The target was Protein NifX from Herbaspirillum seropedicae.

Target sequence: MPWRWPRPFKEKAMKVAFATQELQRVEAHFGWAKNLAVFELWPNGYSFVQTHSFDGDLKEDGDEDKLAPKIEAIKECAILYVAAIGGSGAARVVANRIHPVKVAQAEPILDILDKLQEVLKGTPAPWLRKAMQKGQERVINFEEEV

Starting minibinder sequence: MSLVDEIIAYLERLYREASAEGADTDVLAQLLVDIRFARKYRDGRISREQLIAQLRGFVANPERLSVNPEEDGRAVEEFIRRLEALQ

The two are predicted to dock like this:
């Protein structure tokens, strides 16, 4: 057992991914991000999980399926923060039940996590609560709000 | 120097040393998180218990402690004990 207990709280945690070049800000288009940084987040904290790194050919996403490895790397995540994402890339991310969010000004990753953590301390919107349950694969009610 | 200032200075030094030694992004990212939480505690944005919980999460995962996990784990555990002892 690599850790004594999964976190200081019993509450559900969710995984969130960030498209980043240098690990500090969300400044990457999903298609050519060097890194997808994954964090785990719960109401009273968050922790780093891992970074998925991709090769240095950062300018193109198109004639080969460069998105498949990235989507596979984050398939357990509920949310994906990106600076930009193409329409087909967004559709594929959504098909994997990952909620993409575009970040307008290369916002720092830790600022985003702090804001999201504060939302989780309160009453998360219905879509966010559903995202928190993703790990169970509960397609519980198709009429449930998102 | 306050305890939280000592914690921040320690973690910042650990980040600089790890970065200079080419430590894995996992180590660097974890240190950035712990520095952020210590600063939030200093600024009154989180409780002592929240900082302690974060530092325990760091210590509980040895691959996130840098290239010197035994020494750094011990140091962070000592900081936790000192935080717990505050009045």
């Amino acid at each position: 057992m690599p850790w004594r207990w999964p976190r200081p709280f019993k509450e559900k945690a969710m995984k969130v991914a960030f498209a980043t070049q240098e690990l500090q800000r969300v400044e990457a288009h999903f298609g050519w991000a060097k890194n997808l940084a994954v964090f785990e987040l719960w109401p009273n904290g968050y922790s780093f999980v891992q970074t998925h790194s991709f090769d240095g050919d950062l300018k193109e996403d198109g004639d080969e399926d460069k998105l498949a490895p990235k989507i596979e790397a984050i398939k357990e995540c509920a949310i994906l923060y990106v600076a930009a994402i193409g329409g087909s890339g967004a559709a594929r991310v959504v098909a994997n039940r990952i909620h993409p969010v575009k970040v307008a000004q290369a916002e720092p990753i830790l600022d985003i996590l702090d804001k999201l953590q504060e939302v989780l301390k309160g009453t998360p919107a219905p879509w966010l609560r559903k995202a928190m349950q993703k790990g169970q694969e509960r397609v519980i009610n198709f009429e449930e709000e998102v | 120097m306050s305890l939280v200032d000592e914690i921040i200075a320690y973690l910042e030094r650990l980040y600089r040393e790890a970065s200079a030694e080419g430590a894995d992004t996992d180590v660097l990212a974890q240190l950035l998180v712990d520095i952020r939480f210590a600063r939030k505690y200093r600024d009154g944005r989180i409780s002592r218990e929240q900082l302690i919980a974060q530092l325990r999460g760091f210590v509980a995962n040895p691959e996130r402690l840098s290239v010197n996990p035994e020494e750094d784990g011990r140091a962070v555990e000592e900081f936790i004990r000192r935080l717990e002892a505050l009045q």

All structures and binding outcomes described here were computed rather than measured.

## Trial 1: Val33Ile

Val33, in the binder's second helix, rested against target Tyr46. Its mutation to isoleucine came out behind in the prediction, and the starting design was retained. The variant could not be placed reliably on the target, so no contacts were available to explain the result.

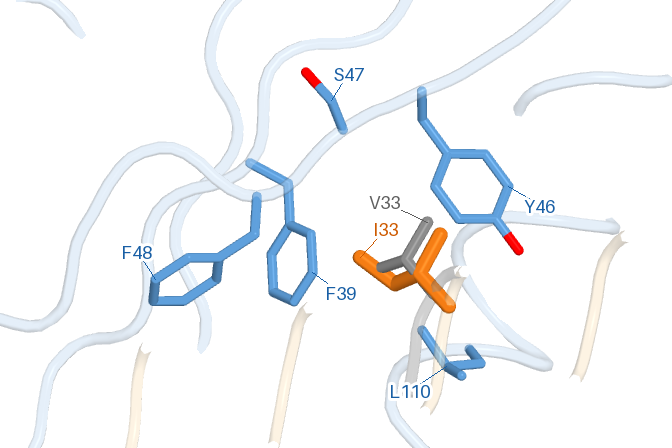
Val33Ile, with the old side chain in gray, the new one in orange and target residues including Phe39, Tyr46 and Phe48 in blue. Throughout, dashed lines are the polar contacts of just the one model drawn; only those that persist from model to model count as bonds in the text.

## Trial 2: Arg36His

Binder Arg36 formed salt bridges with target Asp111 and Asp114, lay against Leu110 and hydrogen-bonded to its backbone. With histidine here, predicted affinity rose sharply, making this the best design so far.

His36 still touched Leu110 and formed a hydrogen bond with Asp114. The binder also shifted: its Asp26 now bonded to the backbone of target Thr51 and its Lys40 to target Tyr46, while its Val33 left Tyr46. The shorter side chain may have let the helix settle into a position worth more than the lost salt bridges.

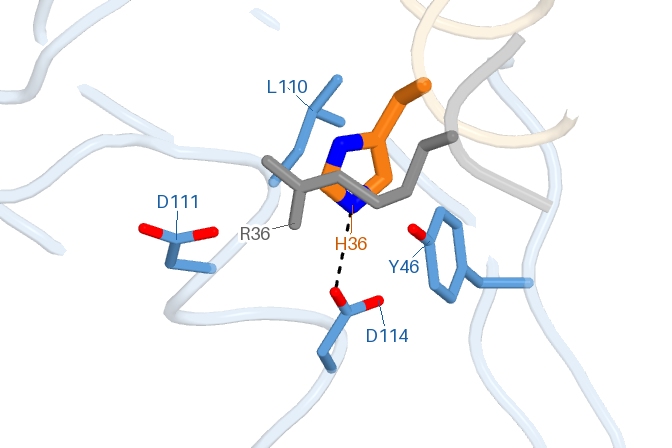
Arg36His beside target Leu110, Asp111 and Asp114.

## Trial 3: Ala29Gln

The methyl group of binder Ala29, also in the second helix, touched target Phe48. Glutamine was slightly favored by the calculation and was carried forward with His36. It reached target Phe39 as well as Phe48, and hydrogen-bonded to Thr51 and the backbone of Leu23. Its methylene groups probably suited the aromatic rings, while its amide found polar partners beside them.

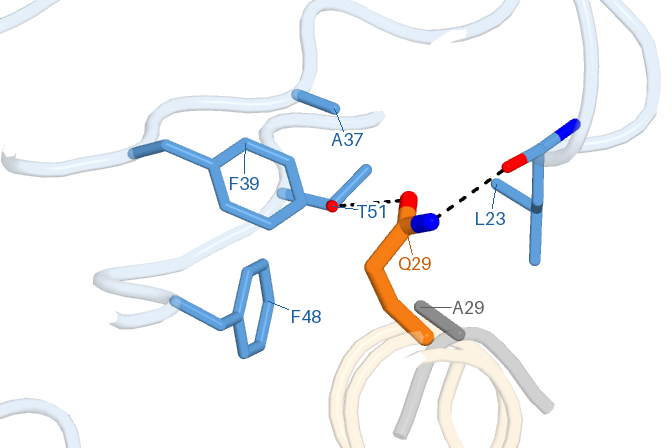
Ala29Gln among target Leu23, Phe39, Phe48 and Thr51.

## Trial 4: Ser19Lys

Ser19, in the binder's first helix, had no consistent contact with the target. Lysine left predicted affinity about the same and was not kept. It only grazed target Glu22, apparently too little for the opposite charges to matter.

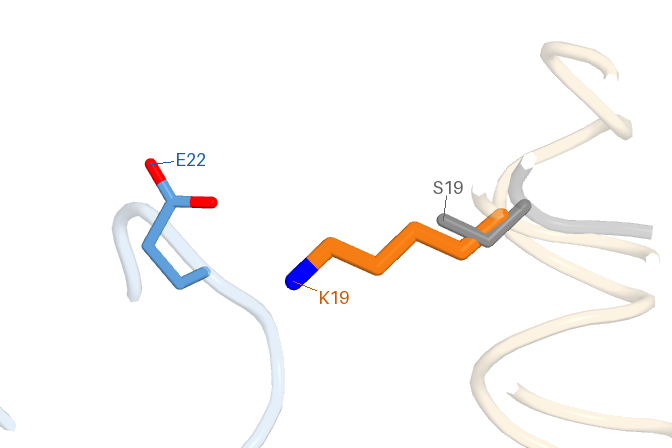
Ser19Lys near target Glu22.

## Trial 5: Val27Met

Binder Val27 belonged to the second helix but had no regular partner on the target. The methionine variant came out level in the prediction and was set aside. Met27 found no partner either, suggesting that extra length was of little use here.

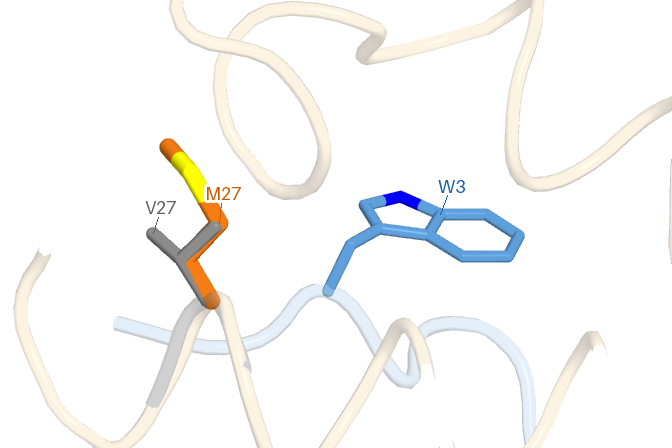
Val27Met shown with target Trp3.

## Trial 6: Asp26Tyr

Binder Asp26 touched target Phe48 and Gln50 and hydrogen-bonded to the backbone of Thr51. The tyrosine variant was predicted to bind more weakly than the best design so far and was dropped. Tyr26 retained only the Phe48 contact, and neighboring binder Thr25 lost its hydrogen bond to target Ser53. The bulky ring probably could not present a polar atom where the target backbone needed one.

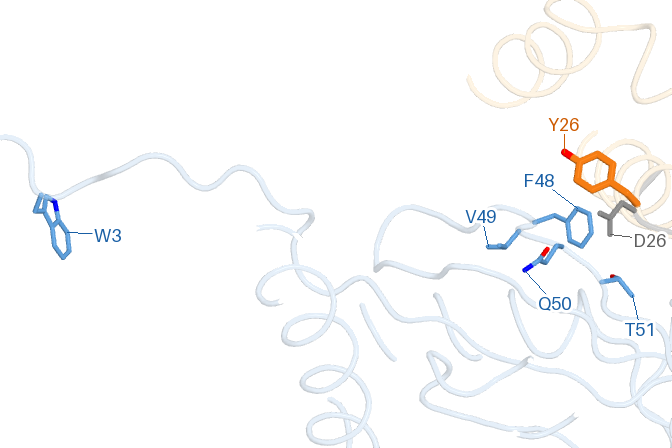
Asp26Tyr beside target Phe48, Gln50 and Thr51.

## Trial 7: Asp26Ser

The same aspartate, with its contacts to target Phe48, Gln50 and Thr51, was next replaced by serine. The calculation showed no real preference, so Asp26 stayed. Serine lost Gln50 but preserved both the Phe48 contact and the bond to the Thr51 backbone. That hydrogen bond therefore seemed to matter more than the negative charge.

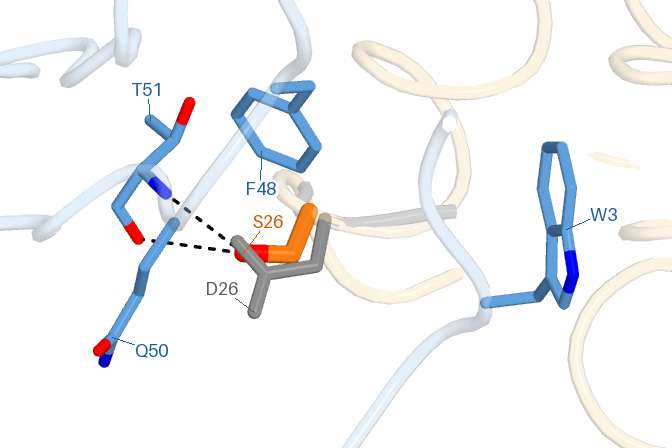
Asp26Ser with target Phe48, Gln50 and Thr51.

## Trial 8: Thr25His

Binder Thr25 lay against target Leu23 and hydrogen-bonded to Ser53. Predicted binding hardly changed with histidine, which was not adopted. His25 kept both interactions, touched target Thr51 and added a hydrogen bond to Asn35. The new bond may only have repaid the cost of taking polar groups out of water.

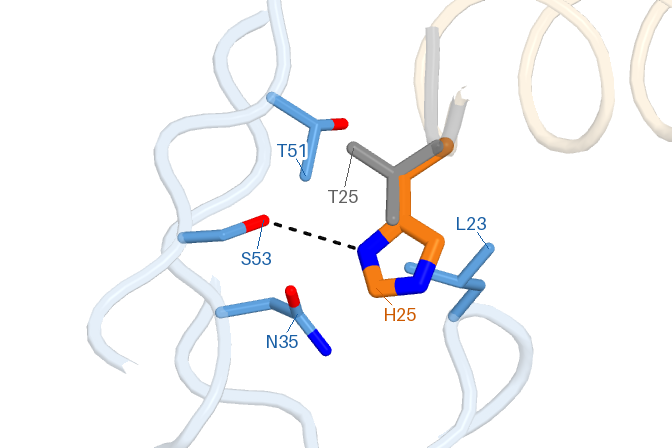
Thr25His among target Leu23, Asn35, Thr51 and Ser53.

## Trial 9: Arg64Phe

Arg64, in a binder loop, brushed target Met1 and Pro2. Phenylalanine came out about even in the prediction, and arginine remained. The ring made fuller contact with both residues, while binder Thr25 lost its bond to target Ser53. Chain ends are often mobile, so covering this one may have offered little.

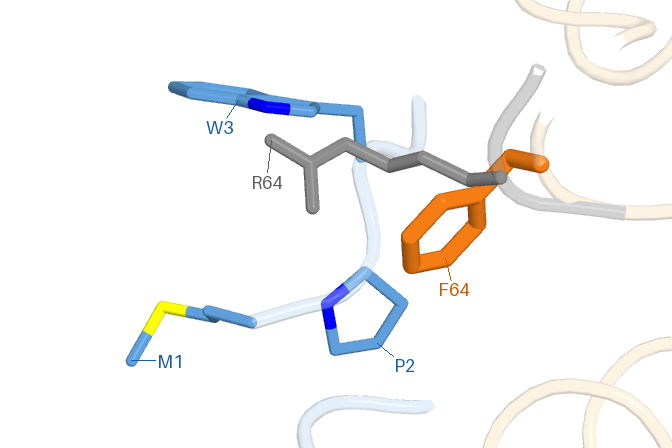
Arg64Phe near target Met1, Pro2 and Trp3.

## Trial 10: Gln29Phe

Binder Gln29 contacted target Phe39 and Phe48 and bonded to Thr51 and the Leu23 backbone. When it became phenylalanine, predicted affinity fell steeply, so glutamine was retained.

Phe29 touched a broad nonpolar patch of target Leu23, Ala37, Phe39, Phe48 and Ile109, but made neither hydrogen bond. Although new bonds appeared elsewhere, binder Thr25, Gln30 and Leu32 lost their respective interactions with target Ser53, Phe48 and Leu23. The rigid ring probably fitted only at its neighbors' expense.

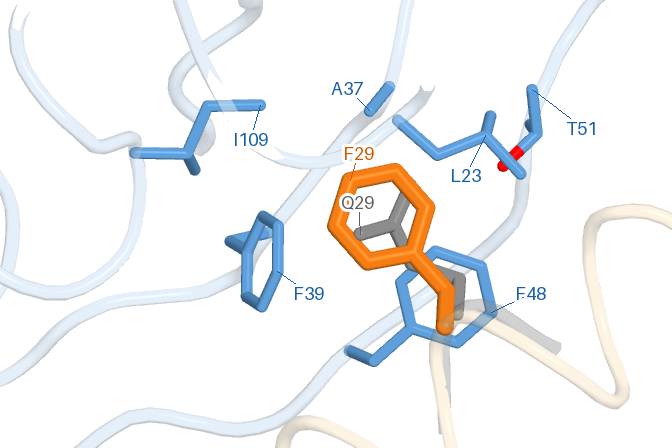
Gln29Phe among target Leu23, Ala37, Phe39, Phe48 and Ile109.

## Trial 11: Asp26Asn

Binder Asp26, which touched target Phe48 and Gln50 and bonded to the Thr51 backbone, was changed to its amide counterpart. Asparagine came out slightly ahead in the prediction and joined Gln29 and His36 in the best design so far. It kept Phe48 and the backbone bond but lost Gln50. The contacts did not explain the gain, though a neutral amide may have been easier to bury than a carboxylate.

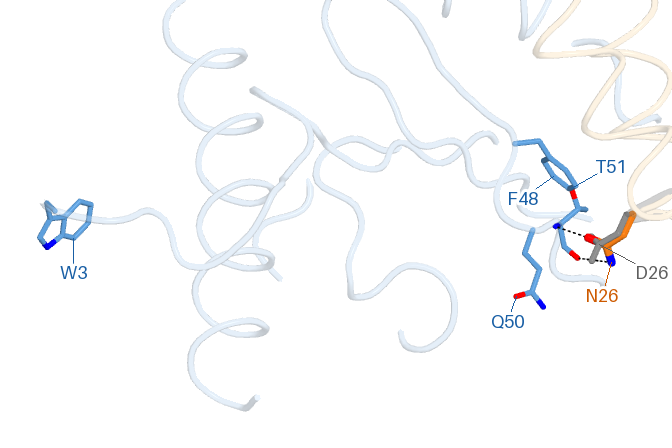
Asp26Asn beside target Phe48, Gln50 and Thr51.

## Trial 12: Phe37Leu

Phe37, in the binder's second helix, leaned on target Tyr46. Leucine was neither favored nor disfavored by the calculation and was not carried forward. It scarcely reached Tyr46, and binder Lys40 lost its hydrogen bond to that residue. New contacts between other binder residues and the target's N-terminal segment may have compensated.

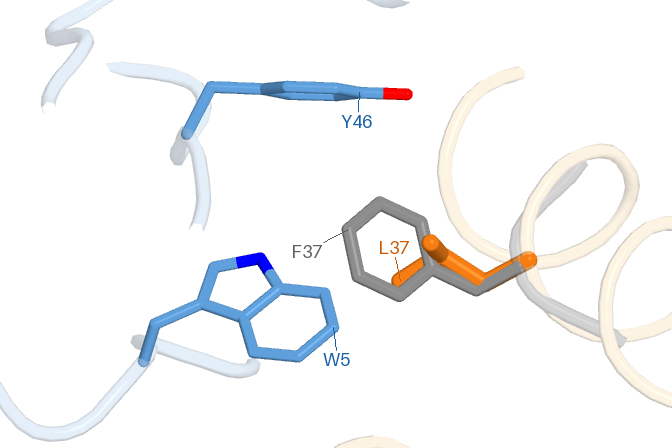
Phe37Leu with target Trp5 and Tyr46.

## Trial 13: Gln29Val

Valine replaced binder Gln29, which had spanned target Phe39, Phe48, Thr51 and the Leu23 backbone. This variant was predicted to bind more weakly and was discarded. Val29 touched Leu23 and Phe48 but missed Phe39 and formed no hydrogen bonds with the target. Its short, branched side chain probably lacked reach, and valine is also a relatively poor helix former.

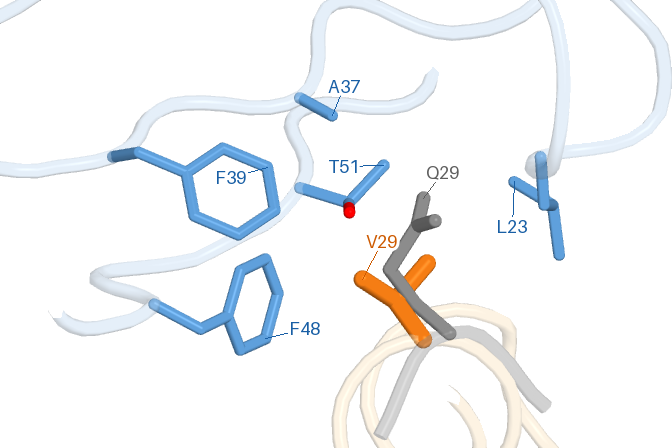
Gln29Val among target Leu23, Phe39, Phe48 and Thr51.

## Trial 14: Asn26Leu

Binder Asn26 sat against target Phe48 and bonded to the Thr51 backbone. Leucine, similar in size but nonpolar, came out far behind in the prediction, and asparagine stayed. Leu26 kept Phe48 but lost the backbone bond, while binder Gln29 lost target Phe39 and Thr51. Together with the tyrosine and serine results, this suggested that a small hydrogen-bonding residue held this end of the helix in place.

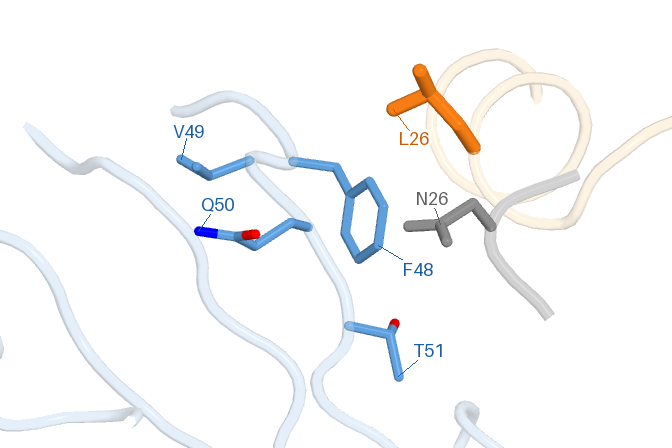
Asn26Leu beside target Phe48, Gln50 and Thr51.

## Trial 15: Gln29Met

Binder Gln29, lying on target Phe39 and Phe48 and bonded to Leu23 and Thr51, was mutated to methionine. Predicted affinity held roughly steady, so glutamine was kept. Met29 touched Leu23, Phe39 and Phe48 without either hydrogen bond. A long, flexible side chain thus seemed to be the main requirement, with nonpolar contact able to stand in for the amide's bonds.

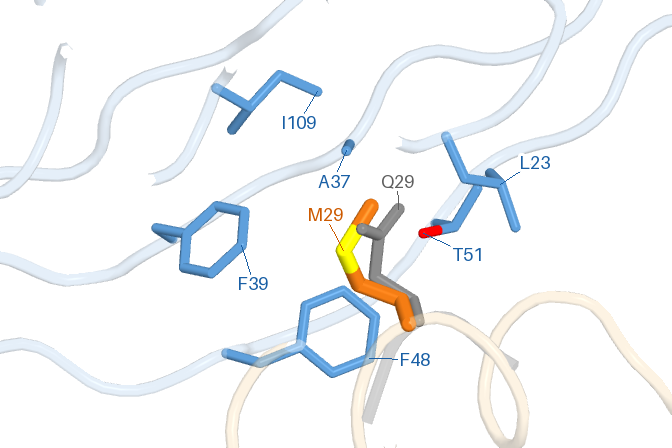
Gln29Met among target Leu23, Phe39, Phe48 and Thr51.

## Trial 16: Val33Met

In the best design so far, binder Val33 touched target Phe39. The calculation disfavored methionine, and valine remained. Met33 extended across target Phe39, Tyr46, Ser47 and Phe48, so a lack of contact was not the explanation. Since isoleucine had also fallen behind, albeit in the starting design, this position may have had little room for anything larger than valine.

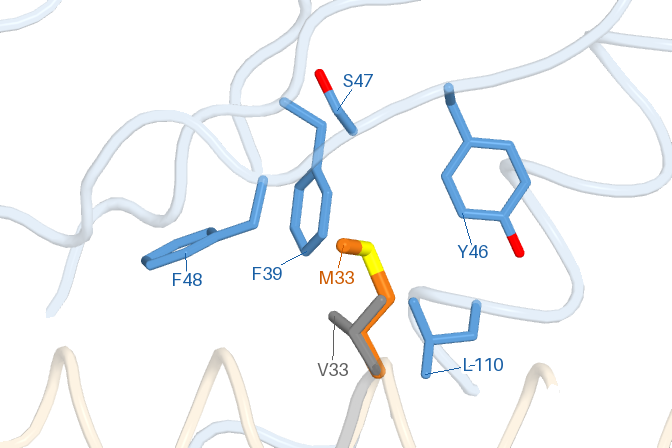
Val33Met against target Phe39, Tyr46, Ser47 and Phe48.

## Trial 17: His36Phe

Binder His36 contacted target Leu110 and Asp114 and hydrogen-bonded to the latter. Predicted affinity fell with phenylalanine, which was not kept. Phe36 touched only Leu110, and binder Leu28, Gln29 and Lys40 each lost some contact with the target. Histidine probably suited this site by being both more compact than arginine and, unlike phenylalanine, able to donate a hydrogen bond.

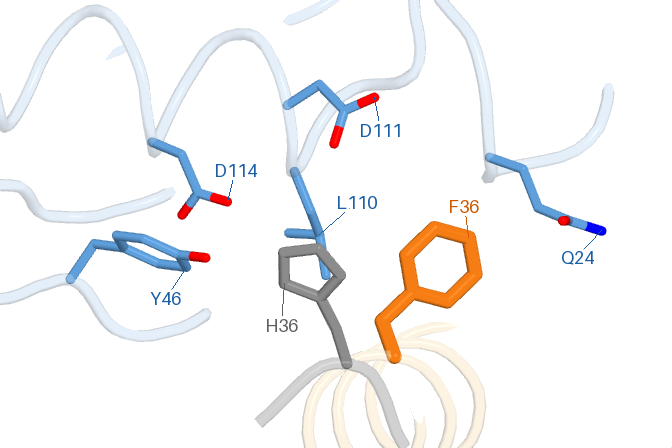
His36Phe beside target Leu110, Asp111 and Asp114.

## The best design and the target's preferences

The best design overall came from trial 11 and carried Asp26Asn, Ala29Gln and Arg36His. It was predicted to bind far more tightly than the start, with a confidently modelled interface.

Final sequence: MSLVDEIIAYLERLYREASAEGADTNVLQQLLVDIHFARKYRDGRISREQLIAQLRGFVANPERLSVNPEEDGRAVEEFIRRLEALQ

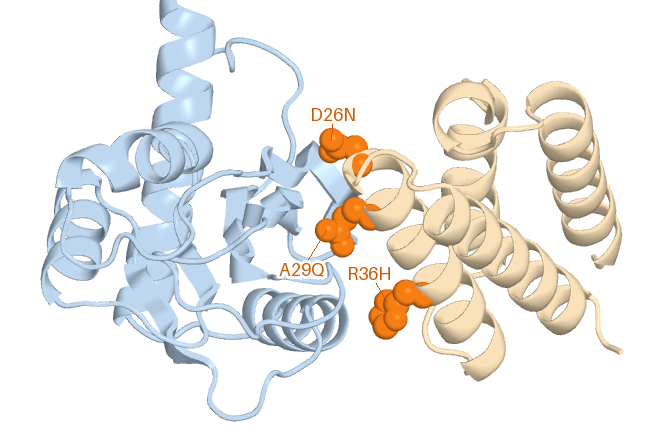
The whole final complex, with the target in pale blue, the binder in pale orange and the side chains of binder Asn26, Gln29 and His36 as orange spheres.

The binder's second helix carried the interface. At position 36, the predictions favored histidine, a compact polar ring that met target Leu110 and Asp114. At 26, they favored a small polar residue bonded to the target's Thr51 backbone, with asparagine narrowly preferred. At 29, they favored flexible glutamine or methionine reaching target Phe39 and Phe48, and at 33, valine over the larger residues tried.

Around these positions, binder Thr25, Leu28 and Leu32 covered target Leu23, binder Gln30 met target Phe48, and binder Phe37 and Lys40 engaged target Tyr46, with the lysine also forming a salt bridge to target Asp114. Histidine at 25 and leucine at 37 were tolerated, and the mutations at 19, 27 and 64 made little predicted difference.

The predictions argued against leucine or tyrosine at binder position 26, phenylalanine or valine at 29, isoleucine or methionine at 33, and arginine or phenylalanine at 36. Overall, they favored side chains of fitting size with well-placed hydrogen bonds over added hydrophobic bulk.